# Shaping a nanobody against a bacterial four-helix bundle

The starting design is a nanobody that sits across the helices and a loop of its target, a bacterial four-helix bundle protein. Every judgment of binding here comes from a prediction, and the structures too are computed rather than measured.

Target sequence: MEYSKLEVWIEARKLVNLLYDSSKLFPKEELFGLTNQMRRAAISIPSNIAEGCGRQTSKDTIHFLHISRGSLYELETQFYLALDQKYIDENTFNIVLAQIQTCKKLLNGFINYYKKLI

Starting nanobody: EVQLLESGGGEVQPGGSLRLSCAASGFTSSRSLMSWYRQAPGKQREWVSYITSSGSTNYAESVKGRFTISRDNAKNTLYLQMSSLRAEDTAVYYCAKNEYYIDSDGTEHPTSVWGQGTLVTVKP

In silico complex, binder last:
């Protein structure tokens, strides 16, 4: 199946768009700090899903899906840190956290699918 | 000054449709994360939908497939098209954007800017 039609990839793409808007109001001093790190972590999520879909074996695919899940945890942590610094309000934080949780569920299901093929 | 003004609420029968509008002024809505929320009597305000500056949308599970968020950049206006309305959709609907308020010391604090709300009543 084309990776661009996978629900997990589509929702990860939505997370990236949401993350960019959410971080626009972060202080300019963070542009090369927290803002940059969060955007890199977000981009890594759909990127590693797509790369896994390009691999020849299920074991290789699972490896990249685990990297994607690691980036989800990194981003989630960084959102809690942004909240601690008062860079985002609780309403915006809750919207983004819900999207992170949706991506986690879909990614775990996708990993389990490939684990059954081994 | 950032202002949001909702309109389009009213009474409707179950299964009916309404289109809510949110007129934005004091900022360019197409460059912002814009959201709809709702608050039923005696309940907490809950998120309904958002649209990002890139046009990416998402919806609460309870409204997915029935509600559509959109915007008209020329009119600087956000919309919520509601269809297949149910009694549990009865609420005051608000549009919102992320913003700052500035305290007496001049310090910026993140917040959400809200409109006044528009009432949607779906008859039992």
């Amino acid at each position: 199946m084309e990776y661009s039609k996978l629900e997990v990839w589509i929702e990860a793409r939505k997370l990236v768009n949401l993350l960019y808007d959410s971080s626009k109001l972060f202080p300019k001093e963070e542009l090369f700090g927290l803002t940059n790190q969060m955007r890199r972590a977000a981009i890594s999520i759909p990127s590693n899903i797509a790369e896994g879909c390009g691999r020849q074996t299920s074991k290789d695919t699972i490896h990249f899906l685990h990297i994607s899940r690691g980036s989800l945890y990194e981003l989630e942590t960084q959102f809690y840190l942004a909240l601690d610094q008062k860079y985002i309000d609780e309403n915006t934080f809750n919207i983004v956290l819900a999207q992170i949780q949706t991506c986690k569920k879909l990614l775990n299901g996708f990993i389990n699918y490939y684990k059954k093929l081994i | 000054e950032v202002q949001l003004l909702e309109s389009g609420g009213g009474e409707v029968q179950p299964g009916g449709s309404l289109r809510l509008s949110c007129a934005a002024s004091g900022f360019t809505s197409s460059r912002s994360l814009m959201s709809w929320y709702r608050q039923a009597p005696g309940k907490q305000r809950e998120w309904v939908s958002y649209i990002t500056s890139s046009g990416s949308t998402n919806y609460a599970e309870s409204v997915k497939g029935r509600f559509t968020i959109s915007r008209d950049n020329a009119k600087n206006t956000l919309y919520l098209q509601m269809s297949s309305l149910r009694a549990e959709d009865t609420a005051v609907y608000y549009c919102a954007k992320n913003e700052y308020y500035i305290d007496s010391d001049g310090t910026e604090h993140p917040t959400s800017v809200w409109g006044q709300g528009t009432l949607v009543t779906v008859k039992p």

Numbering runs sequentially along each chain, and residues belong to the binder unless marked as the target's. Of the three binding loops, CDR1 and CDR2 meet the target helix running through K14 to K24, while CDR3 reaches target L25 and the target's K86 to D89 loop. Each variant is compared with the parent sequence, the best design up to that point.

## CDR2 against the helix

Problem: T52 rests against target N17 and L18. With T52K, is the modelled complex more or less stable?

Solution: Far less stable. No reliable pose emerges, perhaps because a long, charged lysine cannot fit where threonine does.

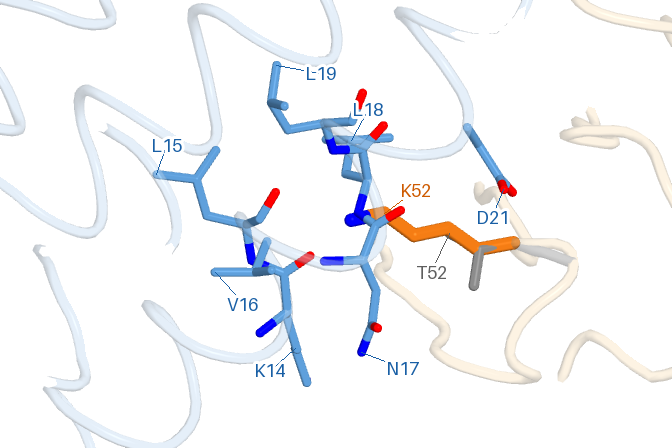
T52K, overlaid on the parent's pose, with the old side chain gray, the new one orange and target residues, including N17, L18 and D21, blue. In every panel, a dashed line is a polar contact in that particular model; some don't hold up in repeat predictions, and the text doesn't count them.

Problem: S53 hydrogen-bonds to target D21 and K24. Does S53Q reduce predicted binding?

Solution: Yes, sharply, and the binder's placement becomes uncertain. Glutamine can form hydrogen bonds too, but is probably too long to reproduce these.

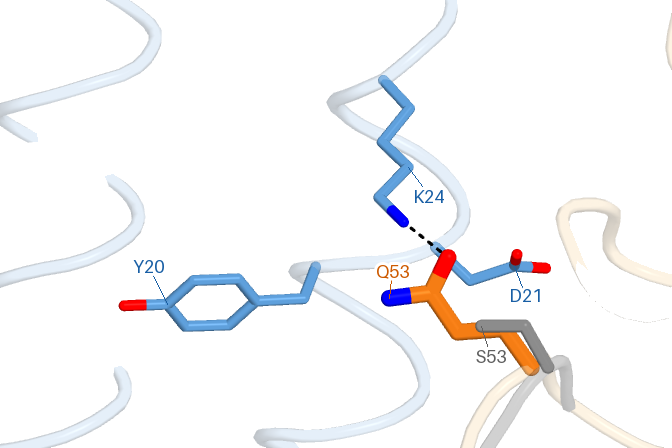
S53Q beside target Y20, D21 and K24.

Problem: T52Y puts a ring where threonine meets target N17 and L18. Would predicted binding suffer?

Solution: Yes, severely, with no dependable pose. Both lysine and tyrosine fail here, suggesting that space is limited.

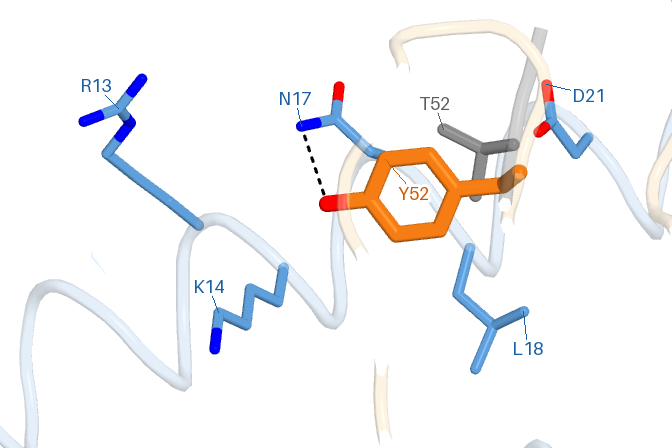
T52Y near target K14, N17, L18 and D21.

Problem: S53K replaces the serine bonded to target D21 and K24. Would ordering it give a better predicted binder?

Solution: No, a far worse one, without a trustworthy pose. Lysine could pair with aspartate, but its length, like glutamine's, likely disrupts a short-range network.

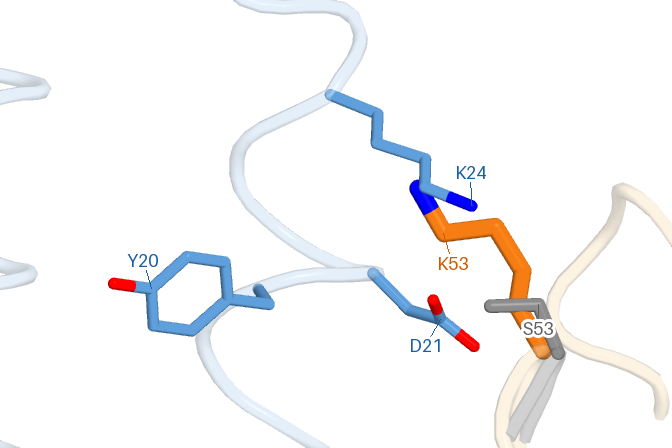
S53K, overlaid on the parent's pose, beside target Y20, D21 and K24.

## CDR3 beside the target loop

Problem: S112 hydrogen-bonds to target D89. If S112T goes in, is the computed complex more or less stable?

Solution: Far more stable, and S112T joins the parent sequence. T112 bonds to both D89 and N91 of the target. Its extra methyl group may orient the hydroxyl toward both partners.

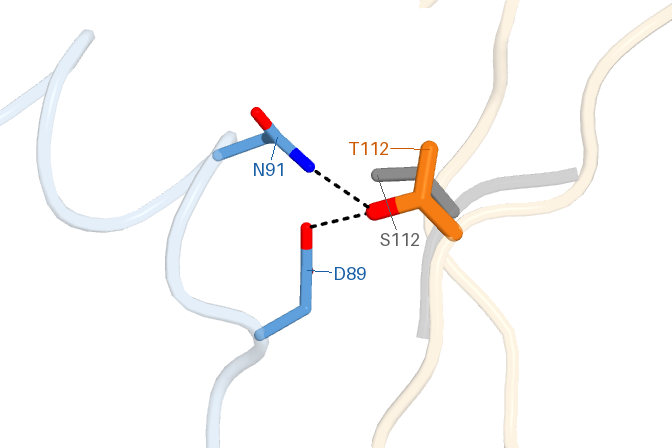
S112T with target D89 and N91.

Problem: T111 only grazes target D89. Does T111Y reduce expected binding?

Solution: Yes, it does. Tyrosine makes the same marginal contact, so the contacts leave the loss unexplained.

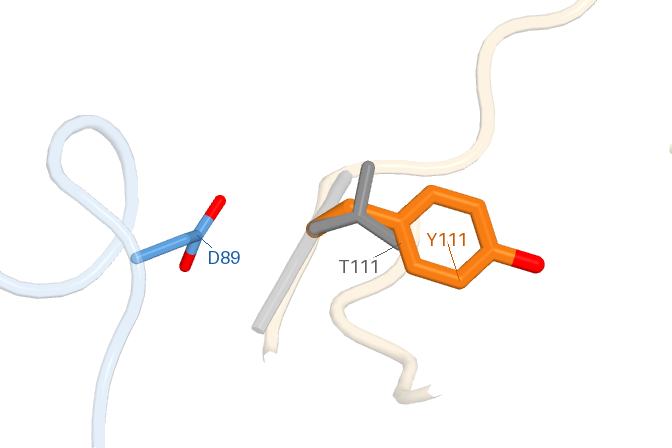
T111Y near target D89.

## CDR1 and CDR2 on the helical face

Problem: S56 lies against target N17. If S56L were made, would modelled binding suffer?

Solution: Yes. Leucine keeps that contact and also reaches target K14, but a greasy side chain may be a poor match for these polar neighbours.

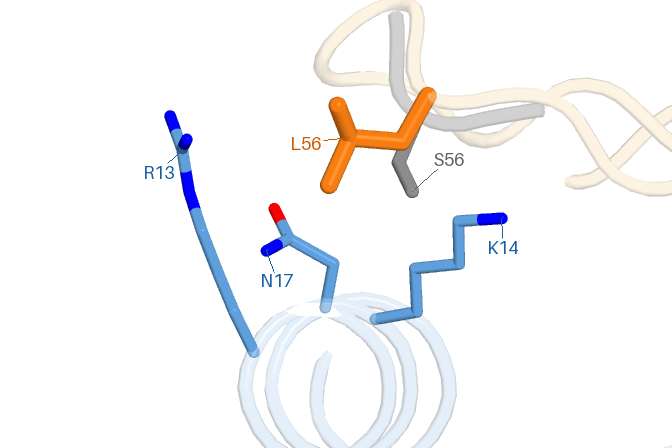
S56L beside target R13, K14 and N17.

Problem: S32 brushes target D21. Is S32T expected to give a better binder?

Solution: No, an equivalent one, so serine stays. Threonine is equally peripheral, which probably leaves its methyl little to do.

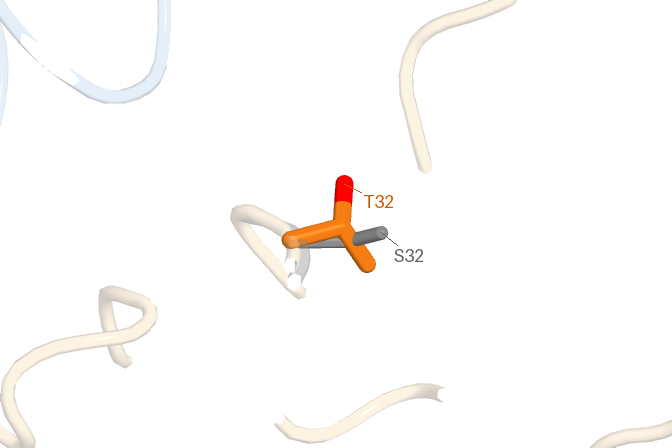
S32T, with no target residue close enough to draw.

Problem: L33 leans on target L18. Does L33F make the predicted complex more or less stable?

Solution: Less stable. F33 touches target L18, D21, T92 and I95, with a backbone hydrogen bond to that aspartate, and binder N58 gains a bond to target E11. However, T112 loses its bond to target N91, so the ring may shift the binder at a cost the added contacts cannot repay.

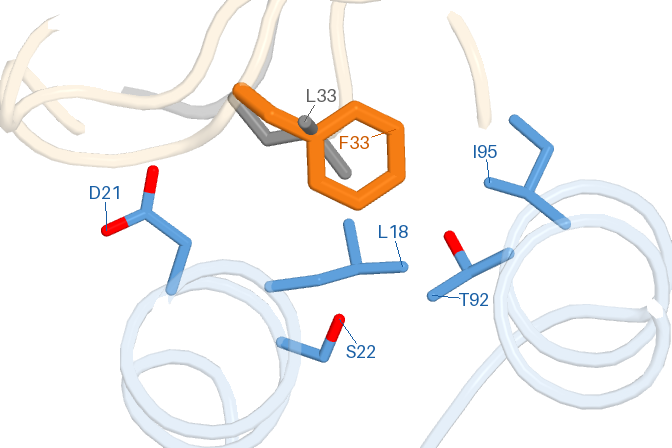
L33F among target L18, D21, T92 and I95.

Problem: S35 scarcely reaches target I95, while Y50 presses on target L18 and I95. Do S35D and Y50V together reduce computed binding?

Solution: Yes, greatly, leaving no convincing pose. A charge near a hydrophobic surface could be costly, as could losing the ring; this variant cannot separate the two.

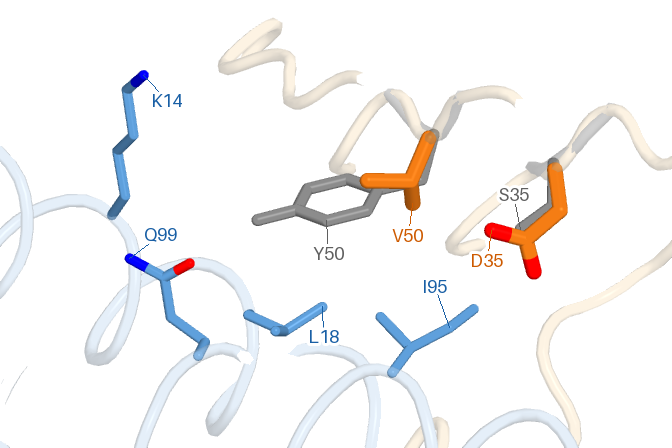
S35D and Y50V, overlaid on the parent's pose, near target K14, L18, I95 and Q99.

## Along CDR3

Problem: T111K changes the threonine that skims target D89. Would predicted binding suffer?

Solution: Yes. Despite its opposite charge, lysine hardly engages the aspartate. Backbone hydrogen bonds appear from T57 to target K14 and from T112 to target D89, so the contacts do not explain the decline.

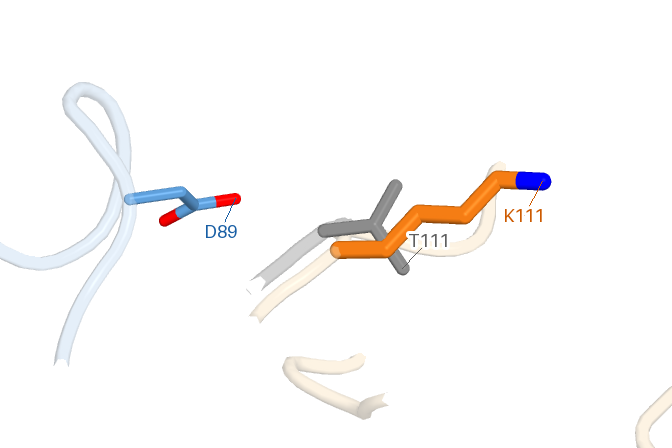
T111K near target D89.

Problem: Y100 contacts target L25 and Y87 and hydrogen-bonds to the latter's backbone. Would ordering Y100F give a better predicted binder?

Solution: No, a comparable one, and it is not kept. F100 retains only the contact with target L25, suggesting that the hydroxyl's bond contributes little overall.

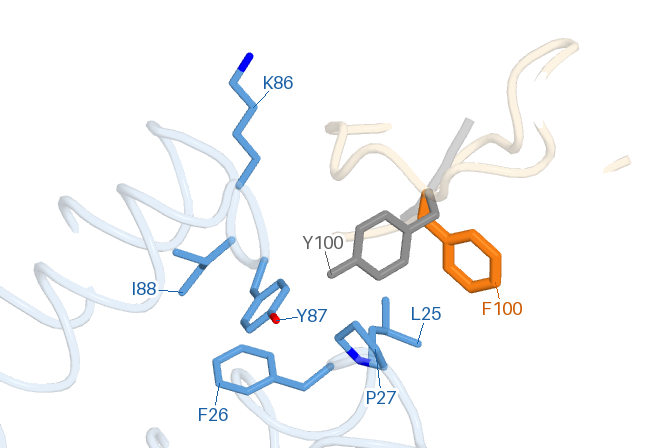
Y100F beside target L25 and Y87.

Problem: Y100V removes the whole ring that meets target L25 and Y87. Is the modelled complex more or less stable?

Solution: More stable, and Y100V enters the parent sequence. Like phenylalanine, valine touches only target L25, so contacts alone do not explain the gain. A compact, branched side chain may suit the loop's shape better.

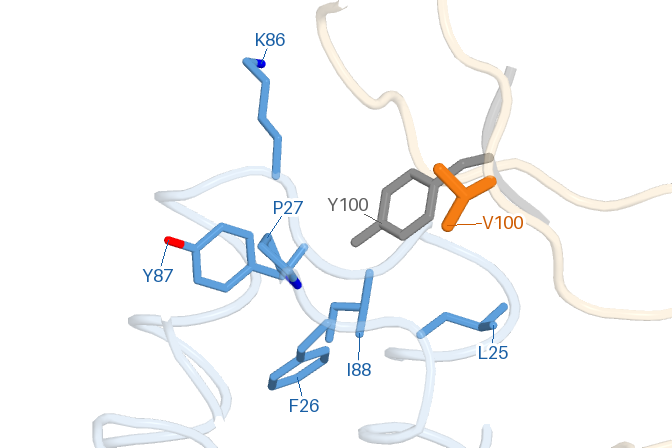
Y100V beside target L25 and Y87.

Problem: N98 lightly brushes target D21, S22, L25 and T92, and Y101 has no consistent target contact. Do N98P and Y101K together reduce predicted binding?

Solution: No, they increase it, and both carry forward. P98 settles against target L25, while K101 finds no steady partner. Proline may stiffen the loop and add nonpolar contact, but neither replacement can take the credit alone.

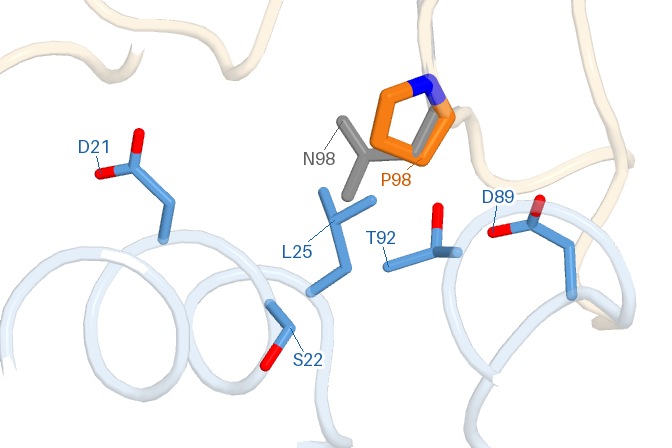
N98P near target D21, S22, L25 and T92.

Problem: In this new parent sequence, T111 still only grazes target D89. Would computed binding suffer with T111Y?

Solution: No, it holds steady, and threonine stays. Tyrosine again makes little contact. Its earlier penalty apparently depends on the surrounding loop, which now differs.

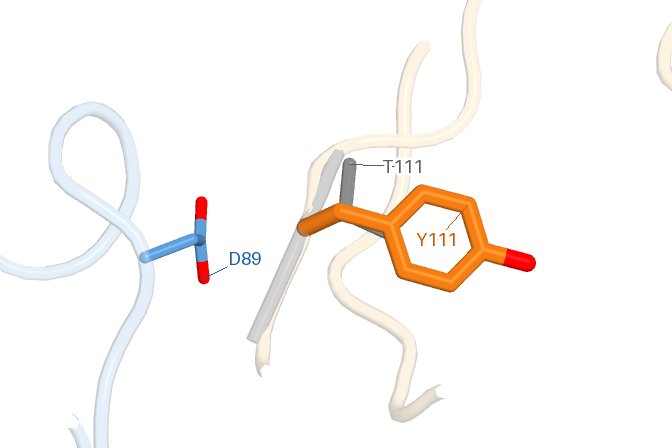
T111Y in the updated parent sequence, near target D89.

Problem: P110 nestles against target K86, Y87, I88 and D89. Is P110L expected to give a better binder?

Solution: No, a worse one. L110 touches target L25, Y87, I88 and D89 and bonds backbone to backbone with target K86. Elsewhere, S35 and Y37 gain hydrogen bonds to target N91, as does the L33 backbone to target D21. Yet R31, L33 and T52 lose their contacts with target K24, L18 and N17, respectively. Proline's rigidity may help seat the whole binder.

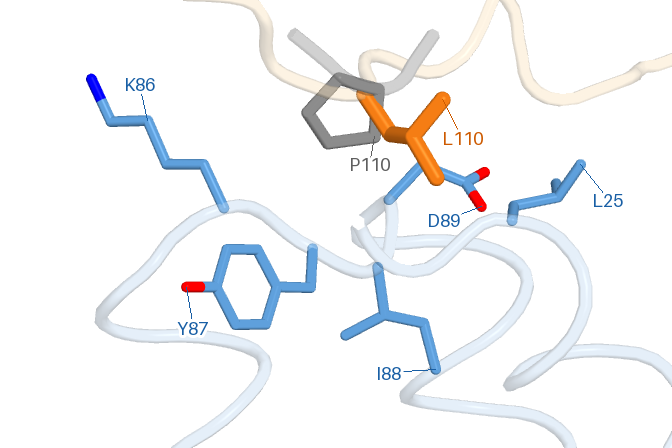
P110L against target L25 and the target's K86 to D89 loop.

## The hydrophobic patch under CDR2

Problem: Y50 spans target L18 and I95. With Y50V alone, is the predicted complex more or less stable?

Solution: About equally stable, so tyrosine stays. Valine reaches both residues; T57 gains a backbone bond to target K14, while L33 loses contact with target L18. This points to S35D as the likelier cause of the earlier pair's failure, although the parent sequence differs.

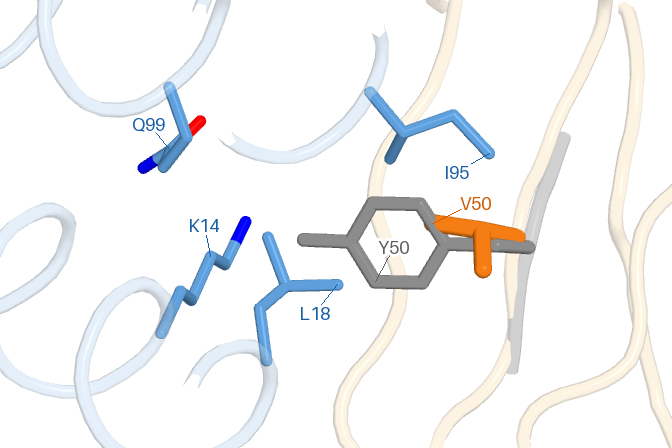
Y50V near target K14, L18, I95 and Q99.

## The whole interface

The best design carries N98P, Y100V, Y101K and S112T. Its interface is modelled with confidence, and its predicted binding is far better than the starting design's.

Final sequence: EVQLLESGGGEVQPGGSLRLSCAASGFTSSRSLMSWYRQAPGKQREWVSYITSSGSTNYAESVKGRFTISRDNAKNTLYLQMSSLRAEDTAVYYCAKPEVKIDSDGTEHPTTVWGQGTLVTVKP

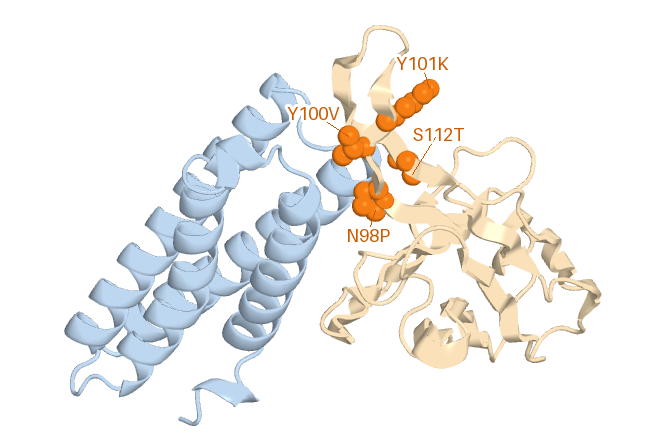
The final complex, with the target pale blue, the binder pale orange and side chains that differ from the start as orange spheres.

The predictions favor small polar side chains at binder positions 52, 53 and 56, facing target N17, D21 and K24. Hydrogen bonds from the R31 backbone, S54 and N58 support this side of the interface. Target L18 and I95 receive hydrophobic cover from binder L33, W47 and Y50, with valine also tolerated at 50.

In CDR3, they favor threonine at 112 to bond with target D89 and N91, proline at 110 against the target loop, and valine at 100 against target L25, along with the P98 and K101 pair. They disfavor long or bulky residues at 52 and 53, leucine at 56 or 110, phenylalanine at 33 and probably aspartate at 35. The replacements tried at the peripheral positions 32 and 111 bring no predicted gain, and extra contacts can accompany a worse design, especially when existing ones are lost.